# Interface substitutions in a helical minibinder against a metallo-beta-lactamase domain

The starting design is a 68-residue minibinder that lays two helices against a metallo-beta-lactamase domain-containing protein.

Target sequence: MVVASPPPRINLCQRLTTTGRFPRPNFGAATSPPGVDVHYLDRGTITADRAYMIDSSTMATVADPDPEHALVECPVYNLLIDHPKGTVLWDTGSHPDAGDGYWPTPLFEAFHHEDADEHTLPAALADAGTAISDIDAVVASHLHLDHAGGLRHFAGTDTPIYVHERELGYAYRSAATDTGSIAYHSPDFDRALNWRVVAVDRGRRQLYPGLDLLHLPGHTPGLLGLYLEPEDGAAPAIVAGDEAYQRENYEDGVPMATSLLSSLADWRESRRRVRDLARRTTADVFCGHDTRDAARLAARF

Starting design: GEAKQREIRRLEKKLRNLFEQLKKLIKYFNDNHESPSDEYYEEDLGYIEDVIAMIEATTAELEEVKRQ

The two are predicted to dock like this:
Amino acid sequence: MVVASPPPRINLCQRLTTTGRFPRPNFGAATSPPGVDVHYLDRGTITADRAYMIDSSTMATVADPDPEHALVECPVYNLLIDHPKGTVLWDTGSHPDAGDGYWPTPLFEAFHHEDADEHTLPAALADAGTAISDIDAVVASHLHLDHAGGLRHFAGTDTPIYVHERELGYAYRSAATDTGSIAYHSPDFDRALNWRVVAVDRGRRQLYPGLDLLHLPGHTPGLLGLYLEPEDGAAPAIVAGDEAYQRENYEDGVPMATSLLSSLADWRESRRRVRDLARRTTADVFCGHDTRDAARLAARF
Amino acid sequence: GEAKQREIRRLEKKLRNLFEQLKKLIKYFNDNHESPSDEYYEEDLGYIEDVIAMIEATTAELEEVKRQ
């Protein structure tokens, strides 16, 4: 007896649109895609064990039986994207009270964002000449506590919050059960937010011309990266986010710690796809928590 | 005046960037494709065509600014 699998229960009418893998935009002879201007928003720095970012860094081998243990600085940043169709905020950073009881103490000590209260989202936006109320859309790369901590500023508003369907489901399941990731803090995202669910599977979806969302599962099931066309005609930029914490993850293929991966297999495949896209488009790739890449990204636009 | 010259310089820099992109894309394409049946052949050719379209549009824009 053959038992047919039921179709997924995912409500497809809640998806915006799916265009499949990497649909090429159609540009007419007298038309070019609009470029984007991007502003780097400094949200401070997490200090964490290098082994969280680069899994093999403290694993002993016969050749190196006592490898060095070190802390590493992991910048936390958001991107403010100026597009003719609207101002888009990429991620929201940590809650300012992360070190004052808001985060569980073990998480704060392991992912030590001591200066979160010195780099709030409204202050970072103000430094760029923008207010929360000026944001036309938010893209949540994922809902971990160092990326979702500013979503509270959009609670009760009509501002669309783009999130991948697999991320939204995983965040709520993780927070409500002992399955999934411990880095989801439900007070960040369990609010009256105007969610816009992205349903693309391992591909990309154009939000606006020159601004595409990339589904990069691995770190989390629904992580969204960005593909950006700069206004000045320079090479495209791929913001890999936490699919690559540090250059070593991206360039050398060394994953982050297993405790920070929803799927190693998905991570490897997502890295392969980003590298392939970057080669085929000549794009620059930017990691999510690397001081070298934060500096490159801040200077890029 | 000053605004016109600033726009000319901006568009000229954009053209230089786009030609640099085009050169890299053509090199990648030639190094990695021999036949229309190759995986990603049409998509990769499309990236080249997109940059060509951007060059054409930017050139037209530059010529218009210079006429003003």
């Amino acid at each position: 007896m053959v038992v047919a699998s039921p179709p997924p229960r995912i409500n497809l009418c809640q998806r915006l649109t799916t265009t499949g893998r990497f649909p090429r935009p159609n540009f007419g002879a007298a038309t070019s895609p609009p470029g984007v201007d991007v502003h780097y928003l400094d949200r401070g720095t997490i200090t964490a064990d290098r082994a969280y970012m680069i899994d093999s860094s403290t694993m002993a081998t016969v050749a190196d039986p006592d490898p060095e243990h070190a802390l590493v600085e992991c910048p936390v940043y958001n991107l403010l994207i100026d597009h003719p169709k609207g101002t888009v905020l990429w991620d929201t950073g940590s809650h300012p009270d992360a070190g004052d009881g808001y985060w569980p103490t073990p998480l704060f000590e392991a992912f030590h964002h001591e200066d979160a209260d010195e780099h709030t989202l409204p202050a970072a936006l103000a430094d760029a000449g923008t207010a929360i109320s000026d944001i036309d859309a938010v893209v949540a790369s994922h809902l971990h506590l160092d990326h979702a901590g500013g979503l509270r500023h959009f609670a009760g508003t009509d501002t669309p919050i783009y999130v991948h369907e697999r991320e939204l489901g995983y965040a709520y399941r993780s927070a409500a059960t002992d399955t999934g990731s411990i880095a989801y803090h439900s007070p960040d995202f369990d609010r009256a937010l105007n969610w816009r669910v992205v349903a693309v599977d391992r591909g990309r979806r154009q939000l606006y011309p020159g601004l595409d969302l990339l589904h990069l599962p691995g770190h989390t099931p629904g992580l969204l990266g960005l593909y950006l066309e700069p206004e000045d005609g320079a090479a495209p930029a791929i913001v890999a986010g936490d699919e690559a914490y540090q250059r070593e993850n991206y360039e050398d293929g060394v994953p982050m710690a297993t405790s920070l991966l929803s799927s190693l297999a998905d991570w490897r495949e997502s890295r392969r796809r980003v590298r392939d896209l970057a080669r085929r488009t000549t794009a620059d790739v930017f990691c999510g928590h690397d001081t070298r890449d934060a500096a490159r990204l801040a200077a890029r636009f | 005046g000053e605004a016109k010259q600033r726009e000319i310089r901006r568009l000229e820099k954009k053209l230089r960037n786009l030609f640099e992109q085009l050169k890299k894309l053509i090199k990648y394409f030639n190094d990695n494709h021999e036949s229309p049946s190759d995986e990603y052949y049409e998509e990769d050719l499309g990236y080249i065509e997109d940059v060509i379209a951007m060059i054409e549009a930017t050139t037209a824009e530059l010529e218009e600014v210079k006429r003003q």

Helix 1 of the binder runs along the target's E231–A235 loop and on to target residues R279–T282. Helix 2 meets the target's R280 and R204, then extends toward its R24, F27, S32 and P33. All structures here are computed models, and the binding outcomes are predicted from them, not measured. Each step tests one substitution against the working design, the best variant so far.

## The R280 region and the E231–A235 loop

The first step, E43F in helix 2, is predicted to destabilize the complex. Binder E43 forms a salt bridge with target R280, which an uncharged phenylalanine cannot maintain. The variant cannot be placed reliably on the target, so the lost charge pair is a likely cause but remains an inference.

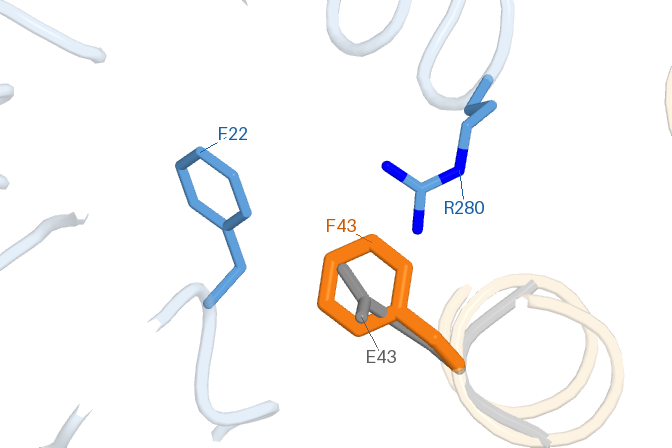
E43F beside target F22 and R280, with the old side chain in gray, the new one in orange and target residues in blue. Throughout, dashed lines are the polar contacts of just the one model drawn; the discussion ignores those that don't recur across predictions.

For N17F in helix 1, the predicted effect is negative. The asparagine hydrogen-bonds to the backbone of target D232 and rests against G233 and A234 in the same loop. A phenyl ring cannot make that bond and may be too bulky here, although the variant yields no dependable model to confirm this.

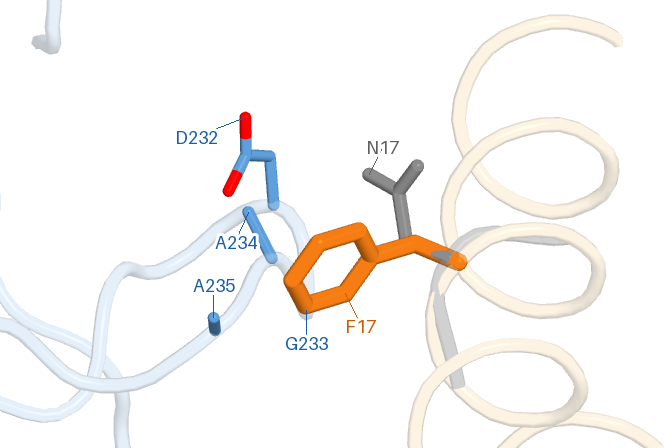
N17F beside target D232, G233, A234 and A235.

D44S in helix 2 is predicted to make the complex less stable. Binder D44 offers target R280 another salt bridge, whereas serine is shorter and neutral. The variant's placement is uncertain, but together with E43F the result suggests that this arginine favors both acidic partners.

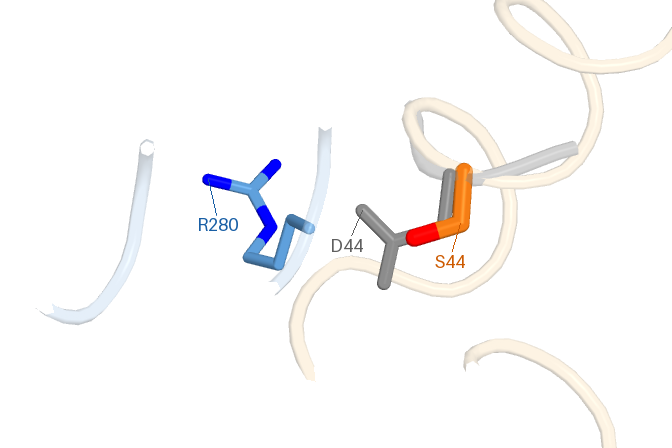
D44S beside target R280.

The helix 1 substitution L25E has a negative predicted effect. Leucine lies against target T281 and T282, and glutamate would put a charge into that contact, probably at the cost of shedding bound water. No trustworthy arrangement emerges for the variant, and the starting sequence remains the working design.

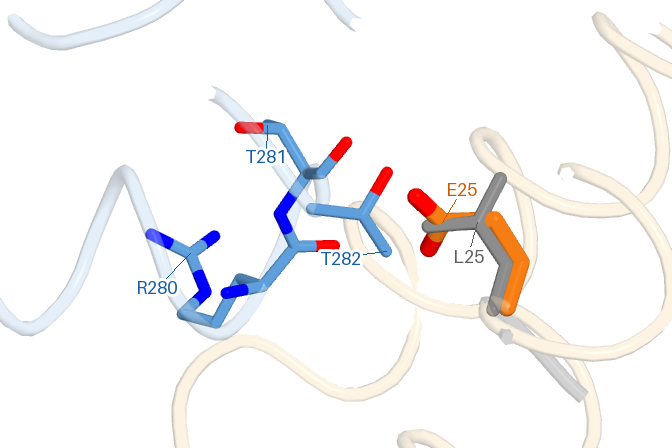
L25E near target R280, T281 and T282.

## Helix 2 near P33, and the length of helix 1

M54R in helix 2 is predicted to stabilize the complex greatly, and it enters the working design. Methionine lies against target S32 and P33, while arginine forms a salt bridge with target E229 and a hydrogen bond to the backbone of P230. A long, positive side chain appears well suited to this acidic loop.

The binder also shifts. Its K14 gains a hydrogen bond to the backbone of target E231, and its Q21 trades bonds to the target's G233 and A234 backbone for bonds to the A235 backbone and T282. Binder G46 loses its backbone bond to target R24. Some of the benefit may come from this rearrangement.

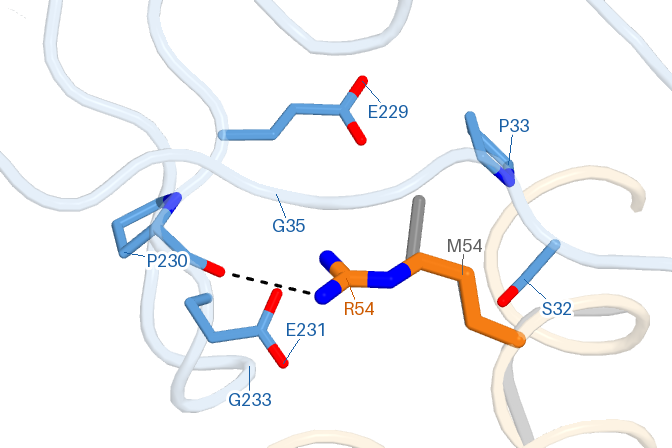
M54R among target S32, P33, E229, P230 and E231.

I26F in helix 1 leaves predicted stability essentially unchanged and is not kept. Neither side chain touches the target consistently. As the binder moves, its Y40 gains a hydrogen bond to target R21 and its E43 meets target P23, while its Q21 loses the bond to target A235. These changes may offset one another.

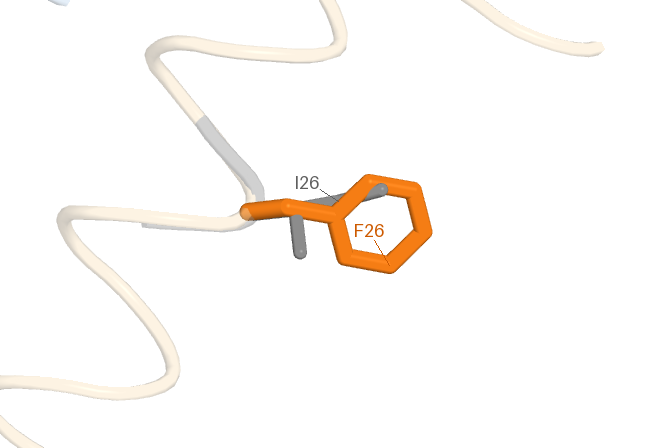
I26F, with no target residue close enough to be drawn.

N17F, now tested alongside R54, is predicted to destabilize the complex severely. In the working design, the asparagine still bonds to the backbone of target D232 and lies against G233 and A234, and the phenylalanine variant again cannot be positioned with confidence. A penalty in both backgrounds suggests that this loop needs a small polar partner.

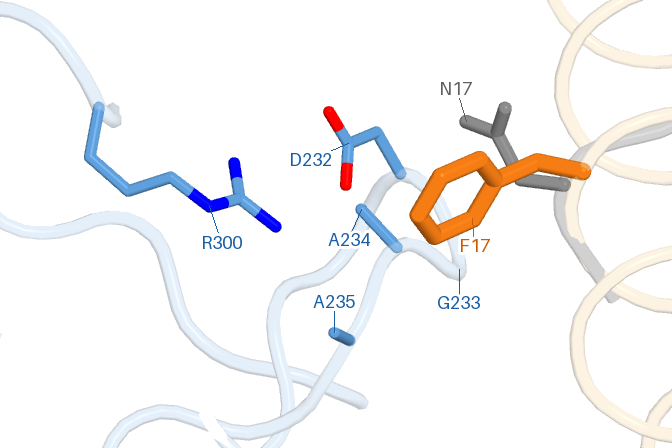
N17F near the target's D232–A235 stretch and R300.

## The margins of the interface

The predicted effect of E49L in helix 2 is positive, and the substitution is carried forward. Glutamate touches target F27, but after a shift of the binder, leucine has no persistent partner. The contacts therefore do not explain the gain, though removing a charge beside a nonpolar surface may help.

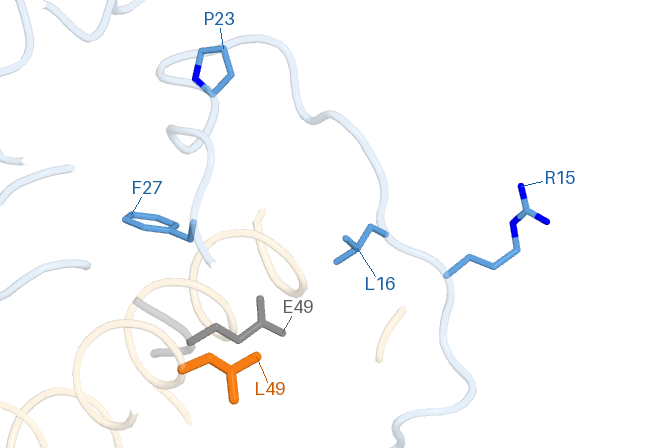
E49L near target R15, L16, P23 and F27.

E39D, in the loop between the binder's helices, is predicted to be neutral and is set aside. It shortens the side chain while keeping the charge. Although the binder moves, neither residue steadily engages the target, which fits the lack of effect.

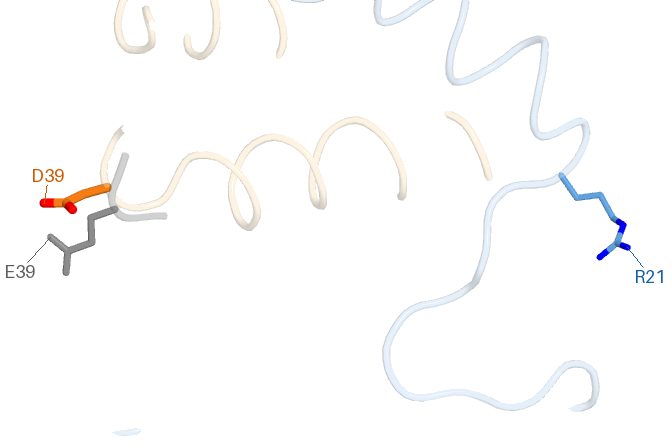
E39D near target R21.

With F29A in helix 1, the complex is predicted to lose stability, so phenylalanine stays. Neither residue makes lasting contact with the target, leaving no direct explanation at the interface. The binder does shift, and the ring may help support its two helices.

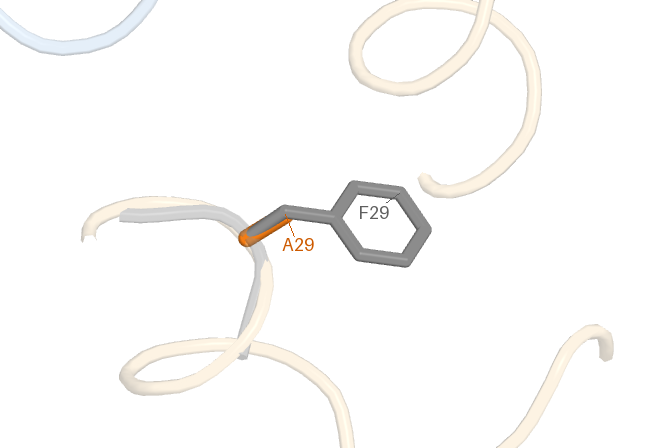
F29A, with no target residue near enough to appear.

## The surface between F27 and E229

D50Y in helix 2 is predicted to destabilize the complex and is dropped. In the working design, aspartate touches target F27. Tyrosine spreads across target P25, F27, P33 and E229, but binder K14 loses its hydrogen bond to the backbone of target E231. The ring may fit only at the expense of interactions elsewhere.

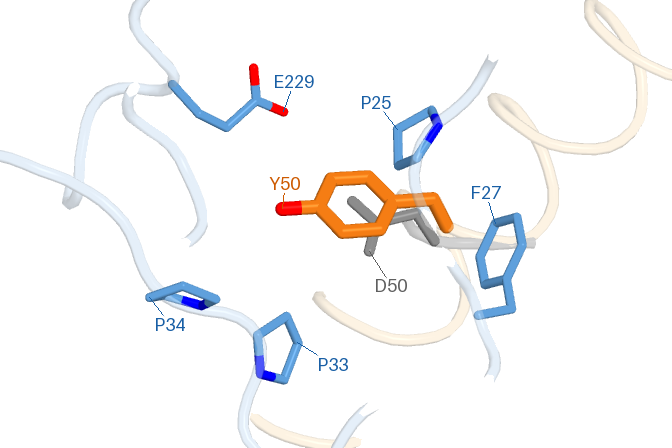
D50Y among target P25, F27, P33, P34 and E229.

D50R has a positive predicted effect and joins the working design. Arginine hydrogen-bonds to the backbone of target P34 and lies against target E229, forming a salt bridge. The binder resettles, bringing its L22 against target L12 and its L49 against target F22, while its E43 gains a salt bridge with target R204. Binder R10 loses its salt bridge with target E231, and binder Q21 its contact with target A235. Replacing an acid near the target's E229 plausibly relieves repulsion.

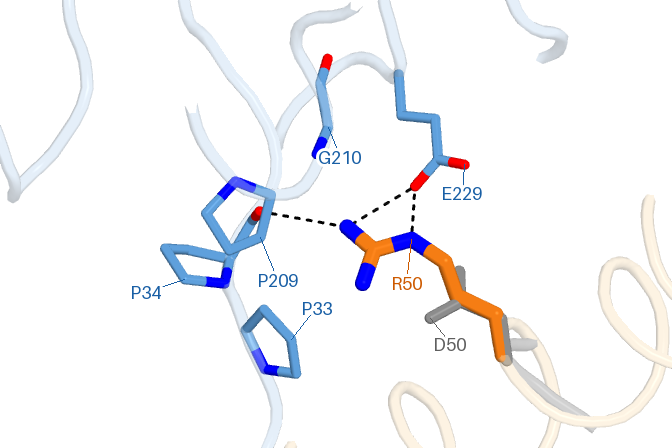
D50R among target P33, P34, P209, G210 and E229.

Farther along helix 2, T59S makes no appreciable difference to predicted stability and is not retained. Neither threonine nor serine holds a contact with the target. The salt bridge between binder R10 and target E231 returns without evident benefit, suggesting that it contributes little.

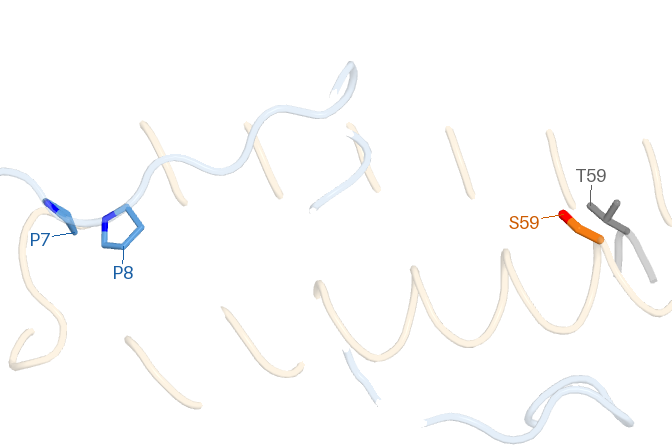
T59S near target P7 and P8.

For R50S, the predicted effect is neutral, and arginine stays. Serine only grazes target P34 and E229, but the binder shifts so that its R54 contacts the first and forms a salt bridge with the second. Binder Q21 also regains contact with target A235. R54 may thus compensate for the missing arginine, and the gain from D50R may owe more to removing aspartate, without adding a bulky ring, than to arginine's own bonds.

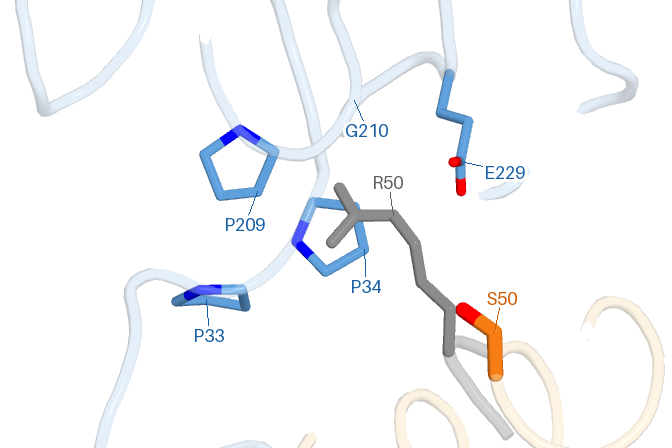
R50S among target P33, P34, P209, G210 and E229.

## The face toward the target's N-terminal segment

I26W in helix 1 is predicted neither to stabilize nor to destabilize the complex, and is not adopted. Isoleucine by now touches target L12, whereas tryptophan reaches target C13 and L16. The accompanying shift separates binder L22 from target L12 and binder L49 from target F22, so the larger ring seems merely to exchange nonpolar contacts.

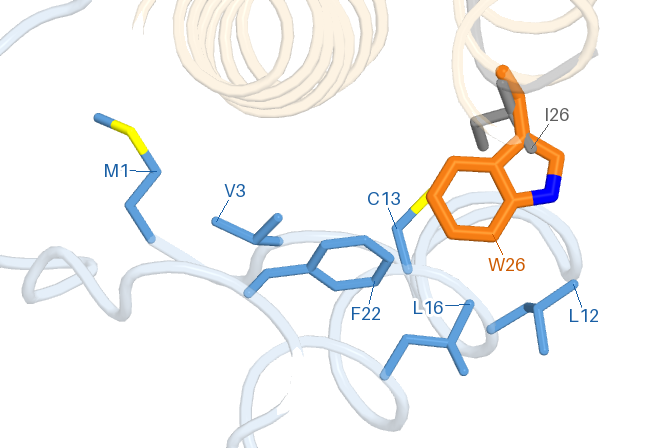
I26W near target L12, C13, L16 and F22.

I55Y in helix 2 leaves the complex about as stable in the prediction, so isoleucine is kept. Neither side chain has a steady target partner. The binder moves and its L49 parts from target F22 at no clear cost, suggesting that this contact is dispensable.

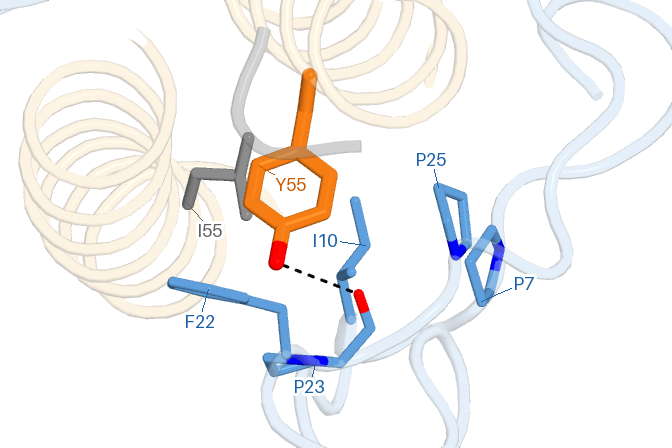
I55Y near target P7, I10, F22, P23 and P25.

## The interface as a whole

The best design overall carries E49L+D50R+M54R. Its complex is predicted to be far more stable than that of the starting design, and its interface is modeled with confidence.

Final design: GEAKQREIRRLEKKLRNLFEQLKKLIKYFNDNHESPSDEYYEEDLGYILRVIARIEATTAELEEVKRQ

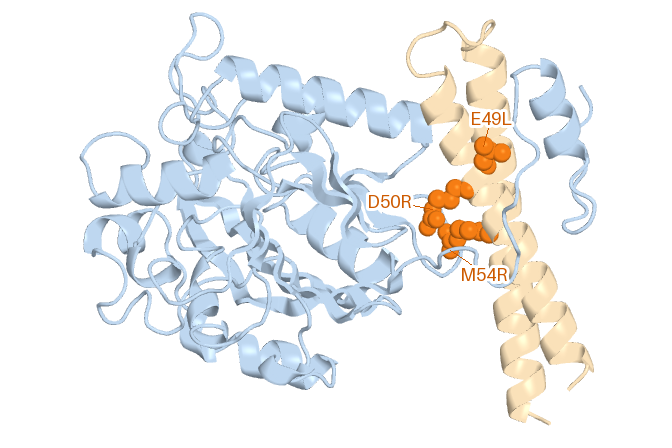
The final complex, with the target in pale blue, the binder in pale orange and the side chains that differ from the start as orange spheres.

Against this target, the predictions favor matching charge locally: acids at binder positions 43 and 44 for target R280, and arginine at binder position 54 for the target's acidic loop around E229. Binder position 50 does well with arginine or serine, less well with aspartate and worse with tyrosine, while position 49 prefers leucine to glutamate.

On helix 1, they favor asparagine at 17 to bond with the target's backbone, leucine at 25 against target T281, and phenylalanine at 29, possibly for internal support. Binder K14, Q21, Y28 and Y47 also contribute modeled contacts, though no step tests them. The predictions argue against phenylalanine at binder positions 17 or 43, an acid at 25 and loss of the acid at 44, and they show no advantage in aromatic side chains at 26 or 55.